Designing a minibinder against a disulfide oxidoreductase

The target is a disulfide oxidoreductase, or possibly one domain of it, with this sequence: MEKITKEMILEKVITKYPKTVEVFFKNGLPCATCQLVSGETVEQAAESHGIKLEKLLKDLNSSIKKK

The starting design is a helical minibinder of 94 residues: SNAELAAMLNMEEGDEDESLDEVIERLSILMTRSALVFKRMRKMGKSARTLARMMRLMQRMADEMMRLIKEKDKEPAKRFIRDATREAQAIARN

Co-folded model of the target and the binder:
């Protein structure tokens, strides 16, 4: 299973895994700001919004596991 | 084409007994597709008015997601998803 990394572009993450949109919202990165299609990486978005990168990555990777 | 853009927004209807998690997922899919359609509309040179209409709708989608996560009341969200899908498709056809 491929995991989401800090270098991945947000647009590609949400395109491949739509379930991650909820995770971004819960971590303070709402999609409506168009940030998710701006070309930023997961790391860049976390830094610009003061979000703990490690927690965000953990939550993102947990969300893509099958139920 | 405009028809292809609208087709990107085709959404499955939810079952009557759809769970909260399933509604959240459908809204997430709608938001993802709307963002991709918006990006393509910009590349195609759609008018500022049309782009603004899609942006405002995407803001309403974000507001509904926030409400849904906090309030956990799925029924208004089901109606919102249906109505917002139709509106996004109409905007994409302009």
């Amino acid at each position: 299973m491929e995991k989401i990394t800090k270098e991945m572009i947000l647009e590609k993450v949400i395109t491949k895994y739509p379930k991650t949109v909820e995770v971004f919202f819960k971590n303070g990165l709402p999609c409506a700001t168009c940030q998710l299609v701006s070309g930023e990486t997961v790391e860049q978005a976390a830094e610009s919004h003061g979000i703990k990168l490690e927690k965000l990555l953990k939550d993102l990777n947990s969300s893509i596991k099958k139920k | 084409s405009n028809a292809e853009l609208a087709a990107m927004l085709n959404m499955e209807e939810g079952d009557e007994d759809e769970s909260l998690d399933e509604v959240i997922e459908r809204l997430s899919i709608l938001m993802t597709r709307s963002a991709l359609v918006f990006k393509r509309m910009r590349k195609m040179g759609k008018s500022a008015r049309t782009l603004a209409r899609m942006m405002r709708l995407m803001q309403r989608m974000a507001d509904e997601m926030m409400r849904l996560i906090k309030e956990k009341d799925k029924e208004p969200a089901k109606r919102f998803i249906r109505d917002a899908t139709r509106e996004a498709q109409a905007i994409a056809r302009n």

The site is a mostly helical surface where the target's nonpolar I14, P18, V21 and F25 lie among the charged E11, K19, E22 and K26, with C34 nearby. The binder meets it with its second and third helices. All structures and changes in binding described here come from computation, and none was measured. Each round makes one substitution in the binder and compares the result with the working design, the best so far.

The binder's A62, on the third helix, rests against the target's F25. What happens with A62Y? The substitution is predicted to be deleterious, and the starting design stays. The complex no longer has a reliable pose, probably because a tyrosine ring cannot fit where a methyl group meets F25.

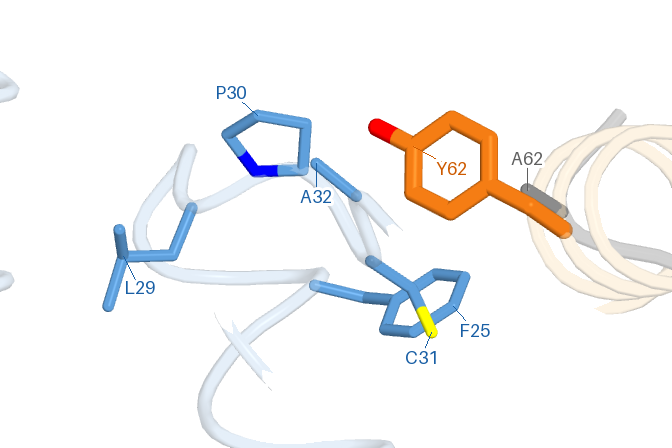
A62Y near the target's F25, P30 and C31, with the old side chain gray, the new one orange and target residues blue. Here and below, any dashes link polar atoms that lie close in one sampled model; some don't hold up in repeat predictions, and the text doesn't count them.

On the second helix, M31 lies against the target's V21 and F25. How does M31I fare? It is predicted to boost binding greatly, and it enters the working design. Isoleucine touches the same two residues, so the contacts alone do not explain the gain. A shorter, stiffer hydrophobic side chain may fill this space with less loss of freedom.

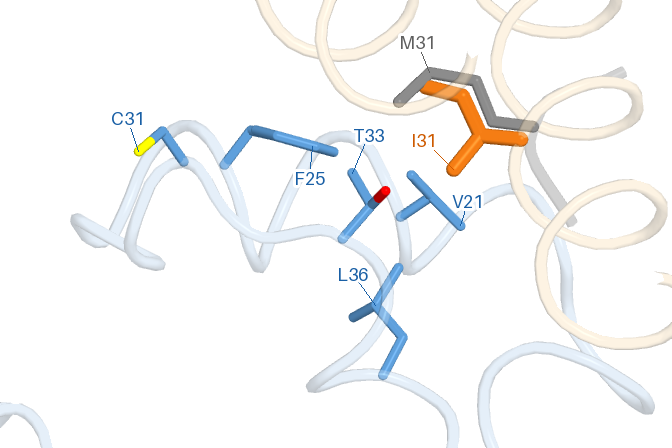
M31I beside the target's V21 and F25.

I24, earlier on that helix, packs against the target's E22. What does I24Q do? The modelled interface deteriorates, so isoleucine stays. Glutamine only grazes E22 and K26, although the binder's M55 gains contact with the target's C34. Isoleucine probably covers the carbon stem of the glutamate better than a flexible amide can.

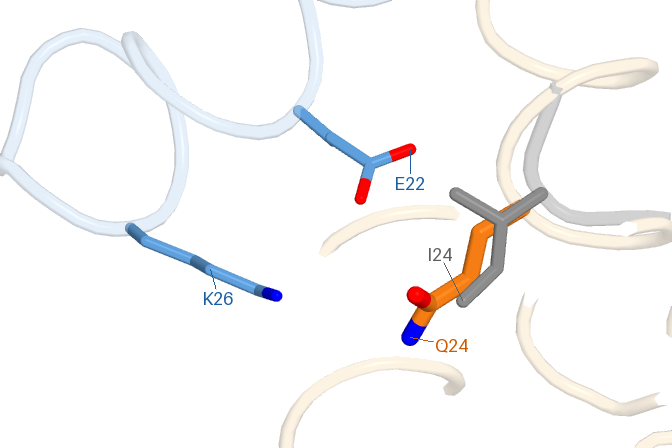
I24Q with the target's E22 and K26.

T32, in the second helix, touches the target's I14. What follows from T32Y? Binding is predicted to diminish sharply, and the substitution is dropped. No dependable pose emerges, which suggests that the long, rigid ring is too large for the space beside I14.

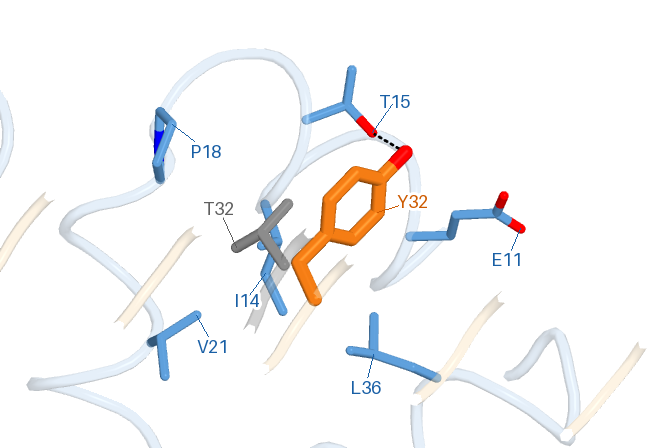
T32Y among the target's I14, T15, P18 and V21.

In the working design, the second helix's F38 rests on the target's C34. What is the effect of F38I? It is predicted to be deleterious, and phenylalanine is retained. Isoleucine makes no lasting contact with the target. Both side chains are hydrophobic, so the likely difference is the ring's longer reach.

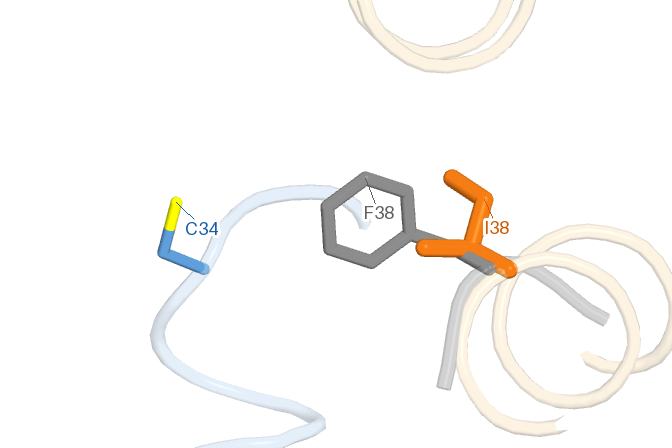
F38I next to the target's C34.

I31 sits against the target's V21 and F25. How does the complex respond to I31R? The modelled interface deteriorates severely, and I31 remains. The variant has no trustworthy pose. Arginine would bring a long, charged side chain against two nonpolar residues, where it probably loses water without finding a partner.

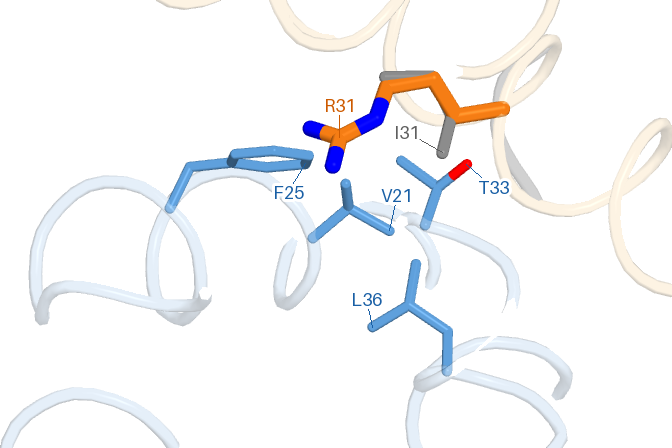
I31R overlaid on the earlier design's pose, near the target's V21 and F25.

Q59, on the third helix, brushes the target's C31 and T33. Does Q59N make a difference? It is predicted to be neutral and is not carried forward. The shorter amide just reaches T33, while the binder's M55 picks up C34. Position 59 seems too peripheral for the shortening to matter.

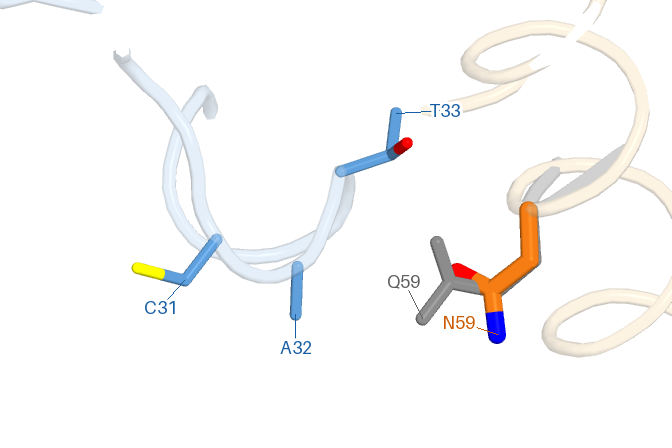
Q59N alongside the target's C31, A32 and T33.

Farther along that helix, I69 packs against the target's E22 and K26. What comes of I69H? It is predicted to diminish binding greatly, so isoleucine is kept. The binder finds no convincing pose. A flat ring may be a poor substitute for a compact aliphatic group against the stems of these charged residues.

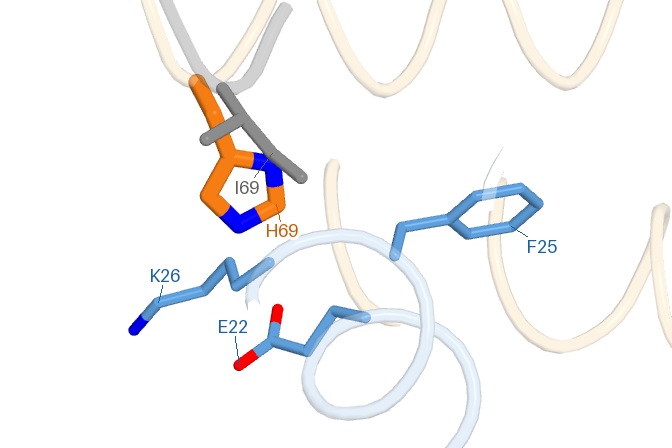
I69H near the target's E22, F25 and K26.

The third helix's M58 lies on the target's T33 and C34. How does M58N compare? The modelled interface is essentially unchanged in quality, and the working design keeps methionine. Asparagine gives up C34 but packs on T33 and hydrogen bonds to it. The binder's F38 also gains T33, and its M66 gains the target's P30. These additions plausibly offset the lost packing.

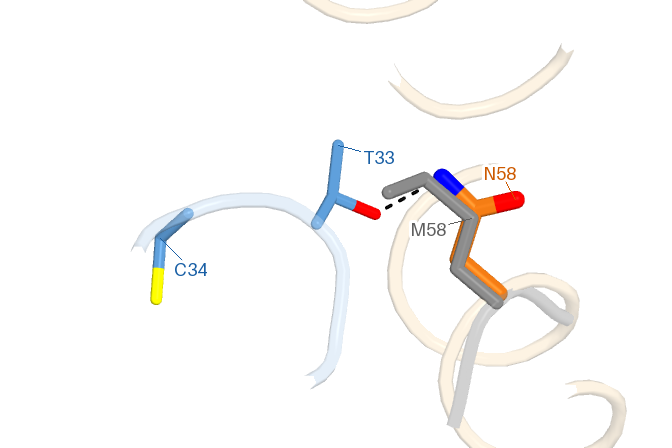
M58N with the target's T33 and C34.

A77, on the fourth helix, has no regular contact with the target. What should be expected of A77S? The substitution is predicted to be beneficial and joins I31 in the working design. Serine makes no steady contact either, so the interface offers no explanation. Any effect is presumably indirect, perhaps through the binder's own fold.

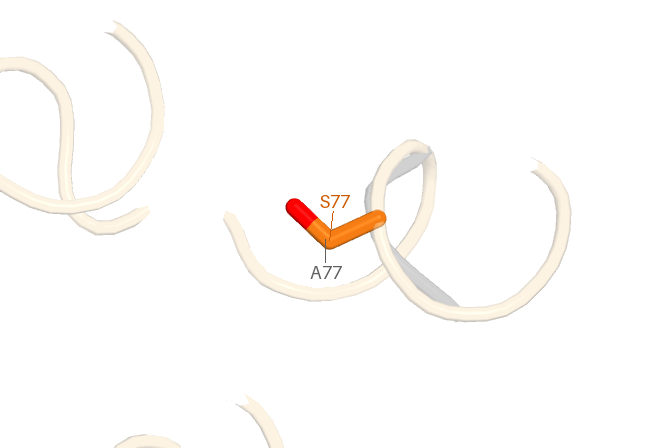
A77S, with no target residue close enough to be drawn.

I24 still rests against the target's E22. What about I24H? Binding is predicted to diminish, and the substitution is set aside. Histidine packs on E22 and hydrogen bonds to it, and the binder's M65 reaches E22 too, but M58 loses a backbone hydrogen bond with the target's T33. Together with I24Q, this suggests that nonpolar packing serves position 24 better than a polar group, even one with a partner.

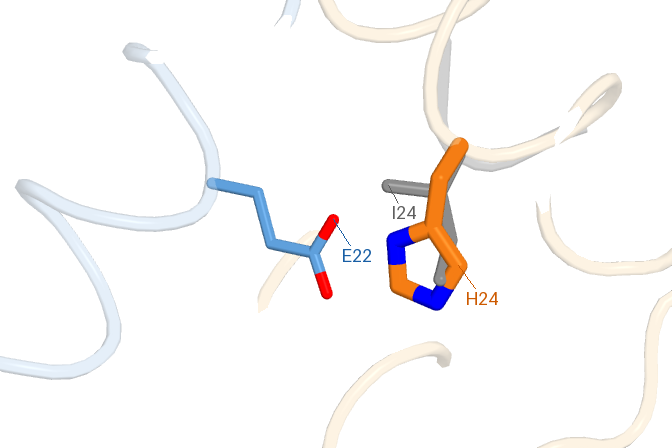
I24H beside the target's E22.

A35, on the second helix, touches the target's V37. Where does A35V lead? It is predicted to be strongly deleterious, so alanine stays. Valine contacts the target's I14, L36 and V37, but the binder's E25, I29 and F38 lose K19, P18 and C34 respectively. The added bulk seems to wedge the helix away, sacrificing contacts on both sides of the substitution.

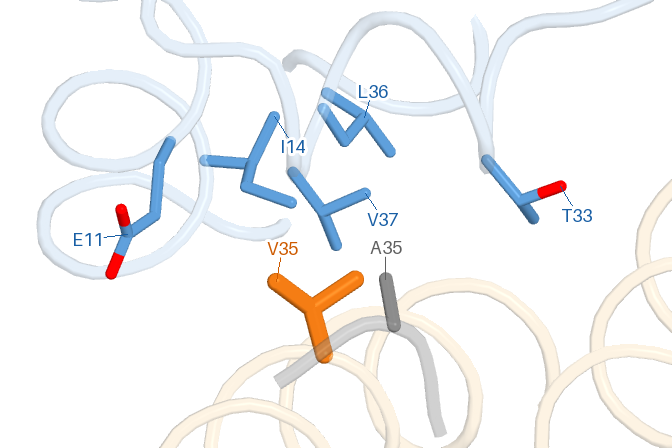
A35V among the target's I14, L36 and V37.

T32 packs against the target's I14. What does T32I bring? The modelled interface improves, and the working design now carries M31I/T32I/A77S. Isoleucine keeps I14 and adds P18 and V21, although the binder's E25 leaves K19 and its I31 leaves V21. It retains threonine's branched shape while replacing the hydroxyl with hydrocarbon, which likely suits this nonpolar patch without the crowding that tyrosine would cause.

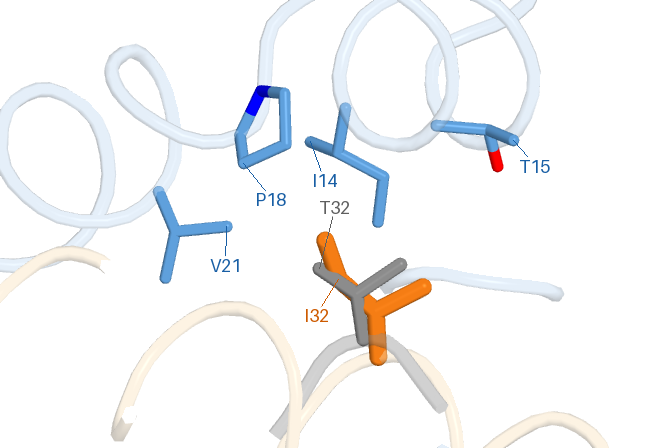
T32I with the target's I14, P18 and V21.

With A35 still against the target's V37, how does A35E turn out? It is predicted to diminish binding and is not adopted. Glutamate lies on the target's L36 instead, while the binder's F38 loses C34 and its M58 loses T33 and C34. As with valine, a larger side chain appears to disturb neighbouring contacts, and this one also puts a charge in nonpolar surroundings.

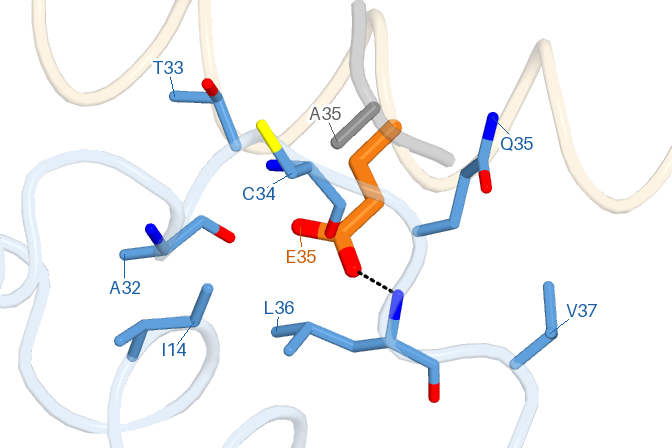
A35E near the target's C34, L36 and V37.

A52, on the third helix, makes no persistent contact with the target. Does A52K alter anything? The prediction is neutral, and the working design stands. Lysine does not engage the target either, and its charge is probably accommodated by solvent.

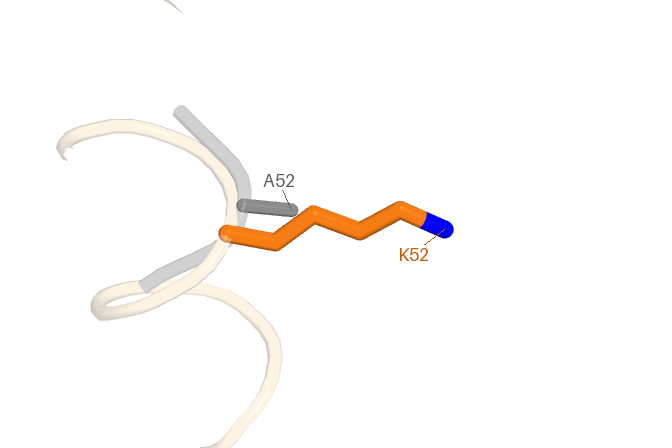
A52K, with no target residue near enough to appear.

Q59 now only skims the target's C31. What is the result of Q59R? Predicted binding stays about level, so glutamine remains. Arginine forms no stable contact with the target. Since a shorter amide and a longer cation are both tolerated, this position probably contributes little.

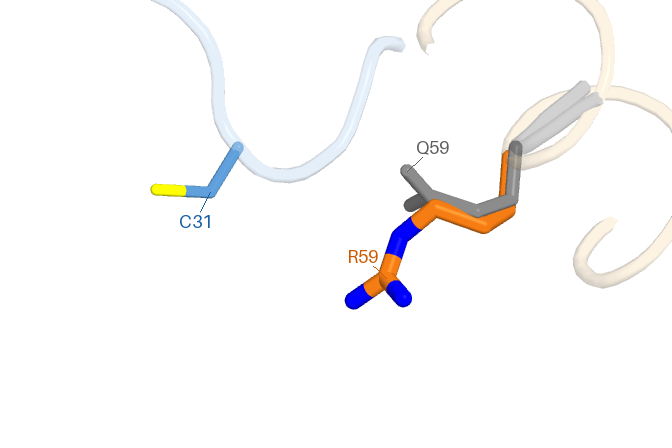
Q59R near the target's C31.

I69 leans on the target's E22 and K26. How does I69F perform? The modelled interface deteriorates markedly, and the substitution is discarded. Phenylalanine keeps both contacts and adds F25, but the binder's A35 loses V37, and its F38 and M58 both lose C34. The ring may tilt the binder and open the far end of the interface. Polar histidine and nonpolar phenylalanine both fare badly here, which points to shape as the problem.

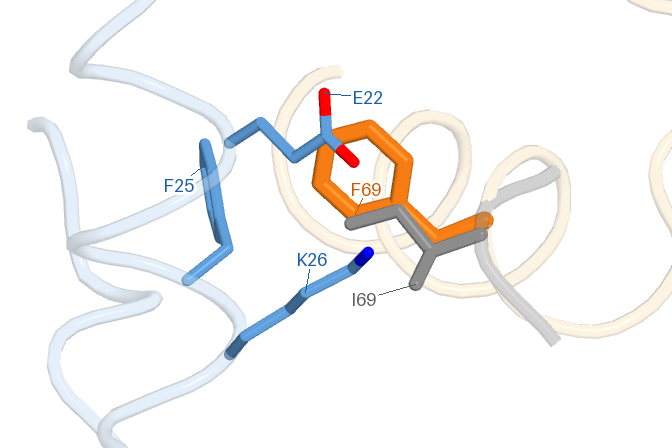
I69F with the target's E22, F25 and K26.

A62 remains against the target's F25. What happens with A62S? It is predicted to be deleterious, so alanine is retained. Serine keeps F25 and hydrogen bonds to the backbone of the target's P30. Elsewhere, the binder's A35 shifts from V37 to L36, F38 shifts from C34 to V37, K39 gains packing on E11, and M58 loses C34. Given the tyrosine result, this spot seems so snug that even a hydroxyl reseats the binder, at a cost the new bond does not repay.

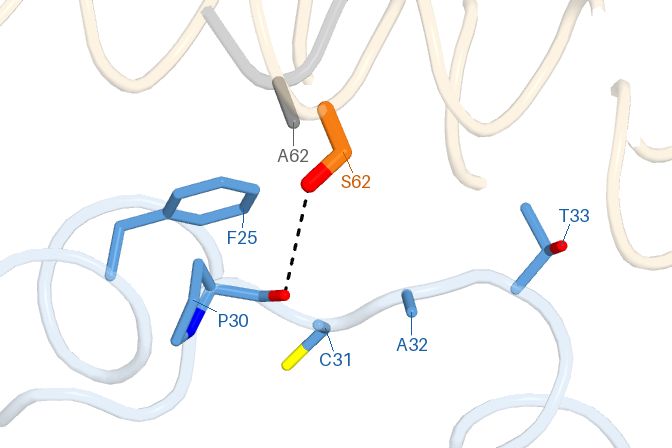
A62S beside the target's F25 and P30.

M65, on the third helix, also packs on the target's F25. What does M65H do? Binding is predicted to diminish substantially, and methionine stays. Histidine touches V21, E22 and F25, but the binder's I24 loses E22, M58 loses C34 and M66 loses F25. A rigid, polar ring probably cannot mould itself around F25 as methionine does, and so displaces its neighbours.

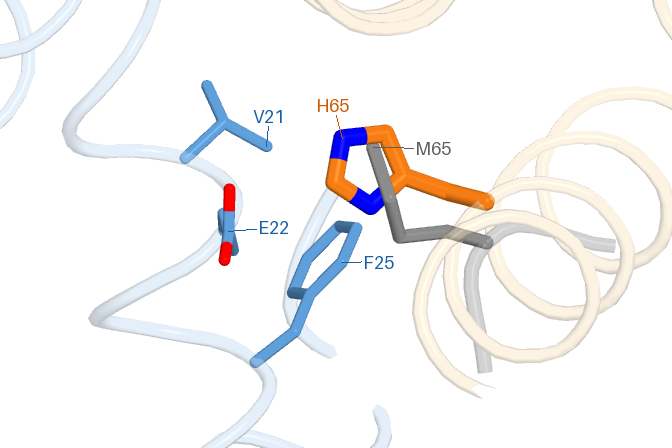
M65H near the target's V21, E22 and F25.

The best design overall is M31I/T32I/A77S, which has a confidently modelled interface and is predicted to bind far better than the start. Its sequence is: SNAELAAMLNMEEGDEDESLDEVIERLSILIIRSALVFKRMRKMGKSARTLARMMRLMQRMADEMMRLIKEKDKEPSKRFIRDATREAQAIARN

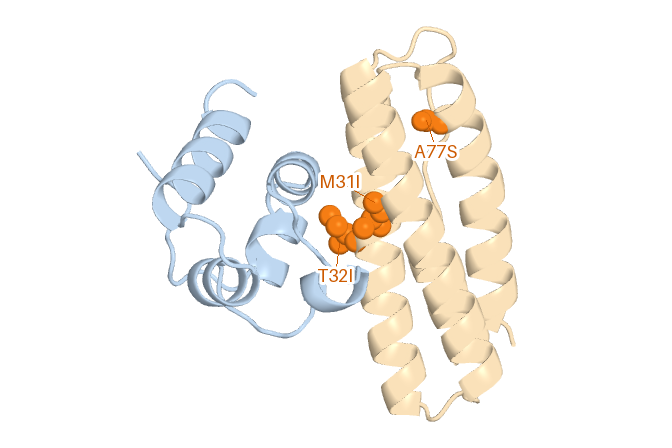
The final complex, with the target pale blue, the binder pale orange and the side chains that differ from the start as orange spheres.

For this target, the predictions favor a closely fitted, mostly hydrophobic face. The target's F25 is surrounded by the binder's I31, A62, M65 and M66, while its I14, P18 and V21 are covered by I32, with help from S28 and I29. Among the side chains tried, isoleucine does best at 31 and 32, alanine at 62 and methionine at 65. Isoleucine is also preferred at 24 and 69, where it packs against the target's E22 and, from 69, K26.

At the other end, the models favor a small alanine at binder position 35 against the target's V37, and the reach of phenylalanine at 38 toward C34. Position 58 accepts methionine or asparagine beside the target's T33. The binder's L36 and K39 both meet the target's E11 and V37, with K39 forming a salt bridge to E11, though neither was varied. Positions 52 and 59 tolerate the substitutions tried, and serine at 77 is favored for reasons the contacts do not reveal.

The predictions argue against rings at binder positions 32, 62, 65 and 69, arginine at 31, polar replacements at 24, and growth beyond alanine at 35 or 62. An extra contact or hydrogen bond at the substituted position is not enough on its own, and is best weighed against the packing lost across the rest of the interface.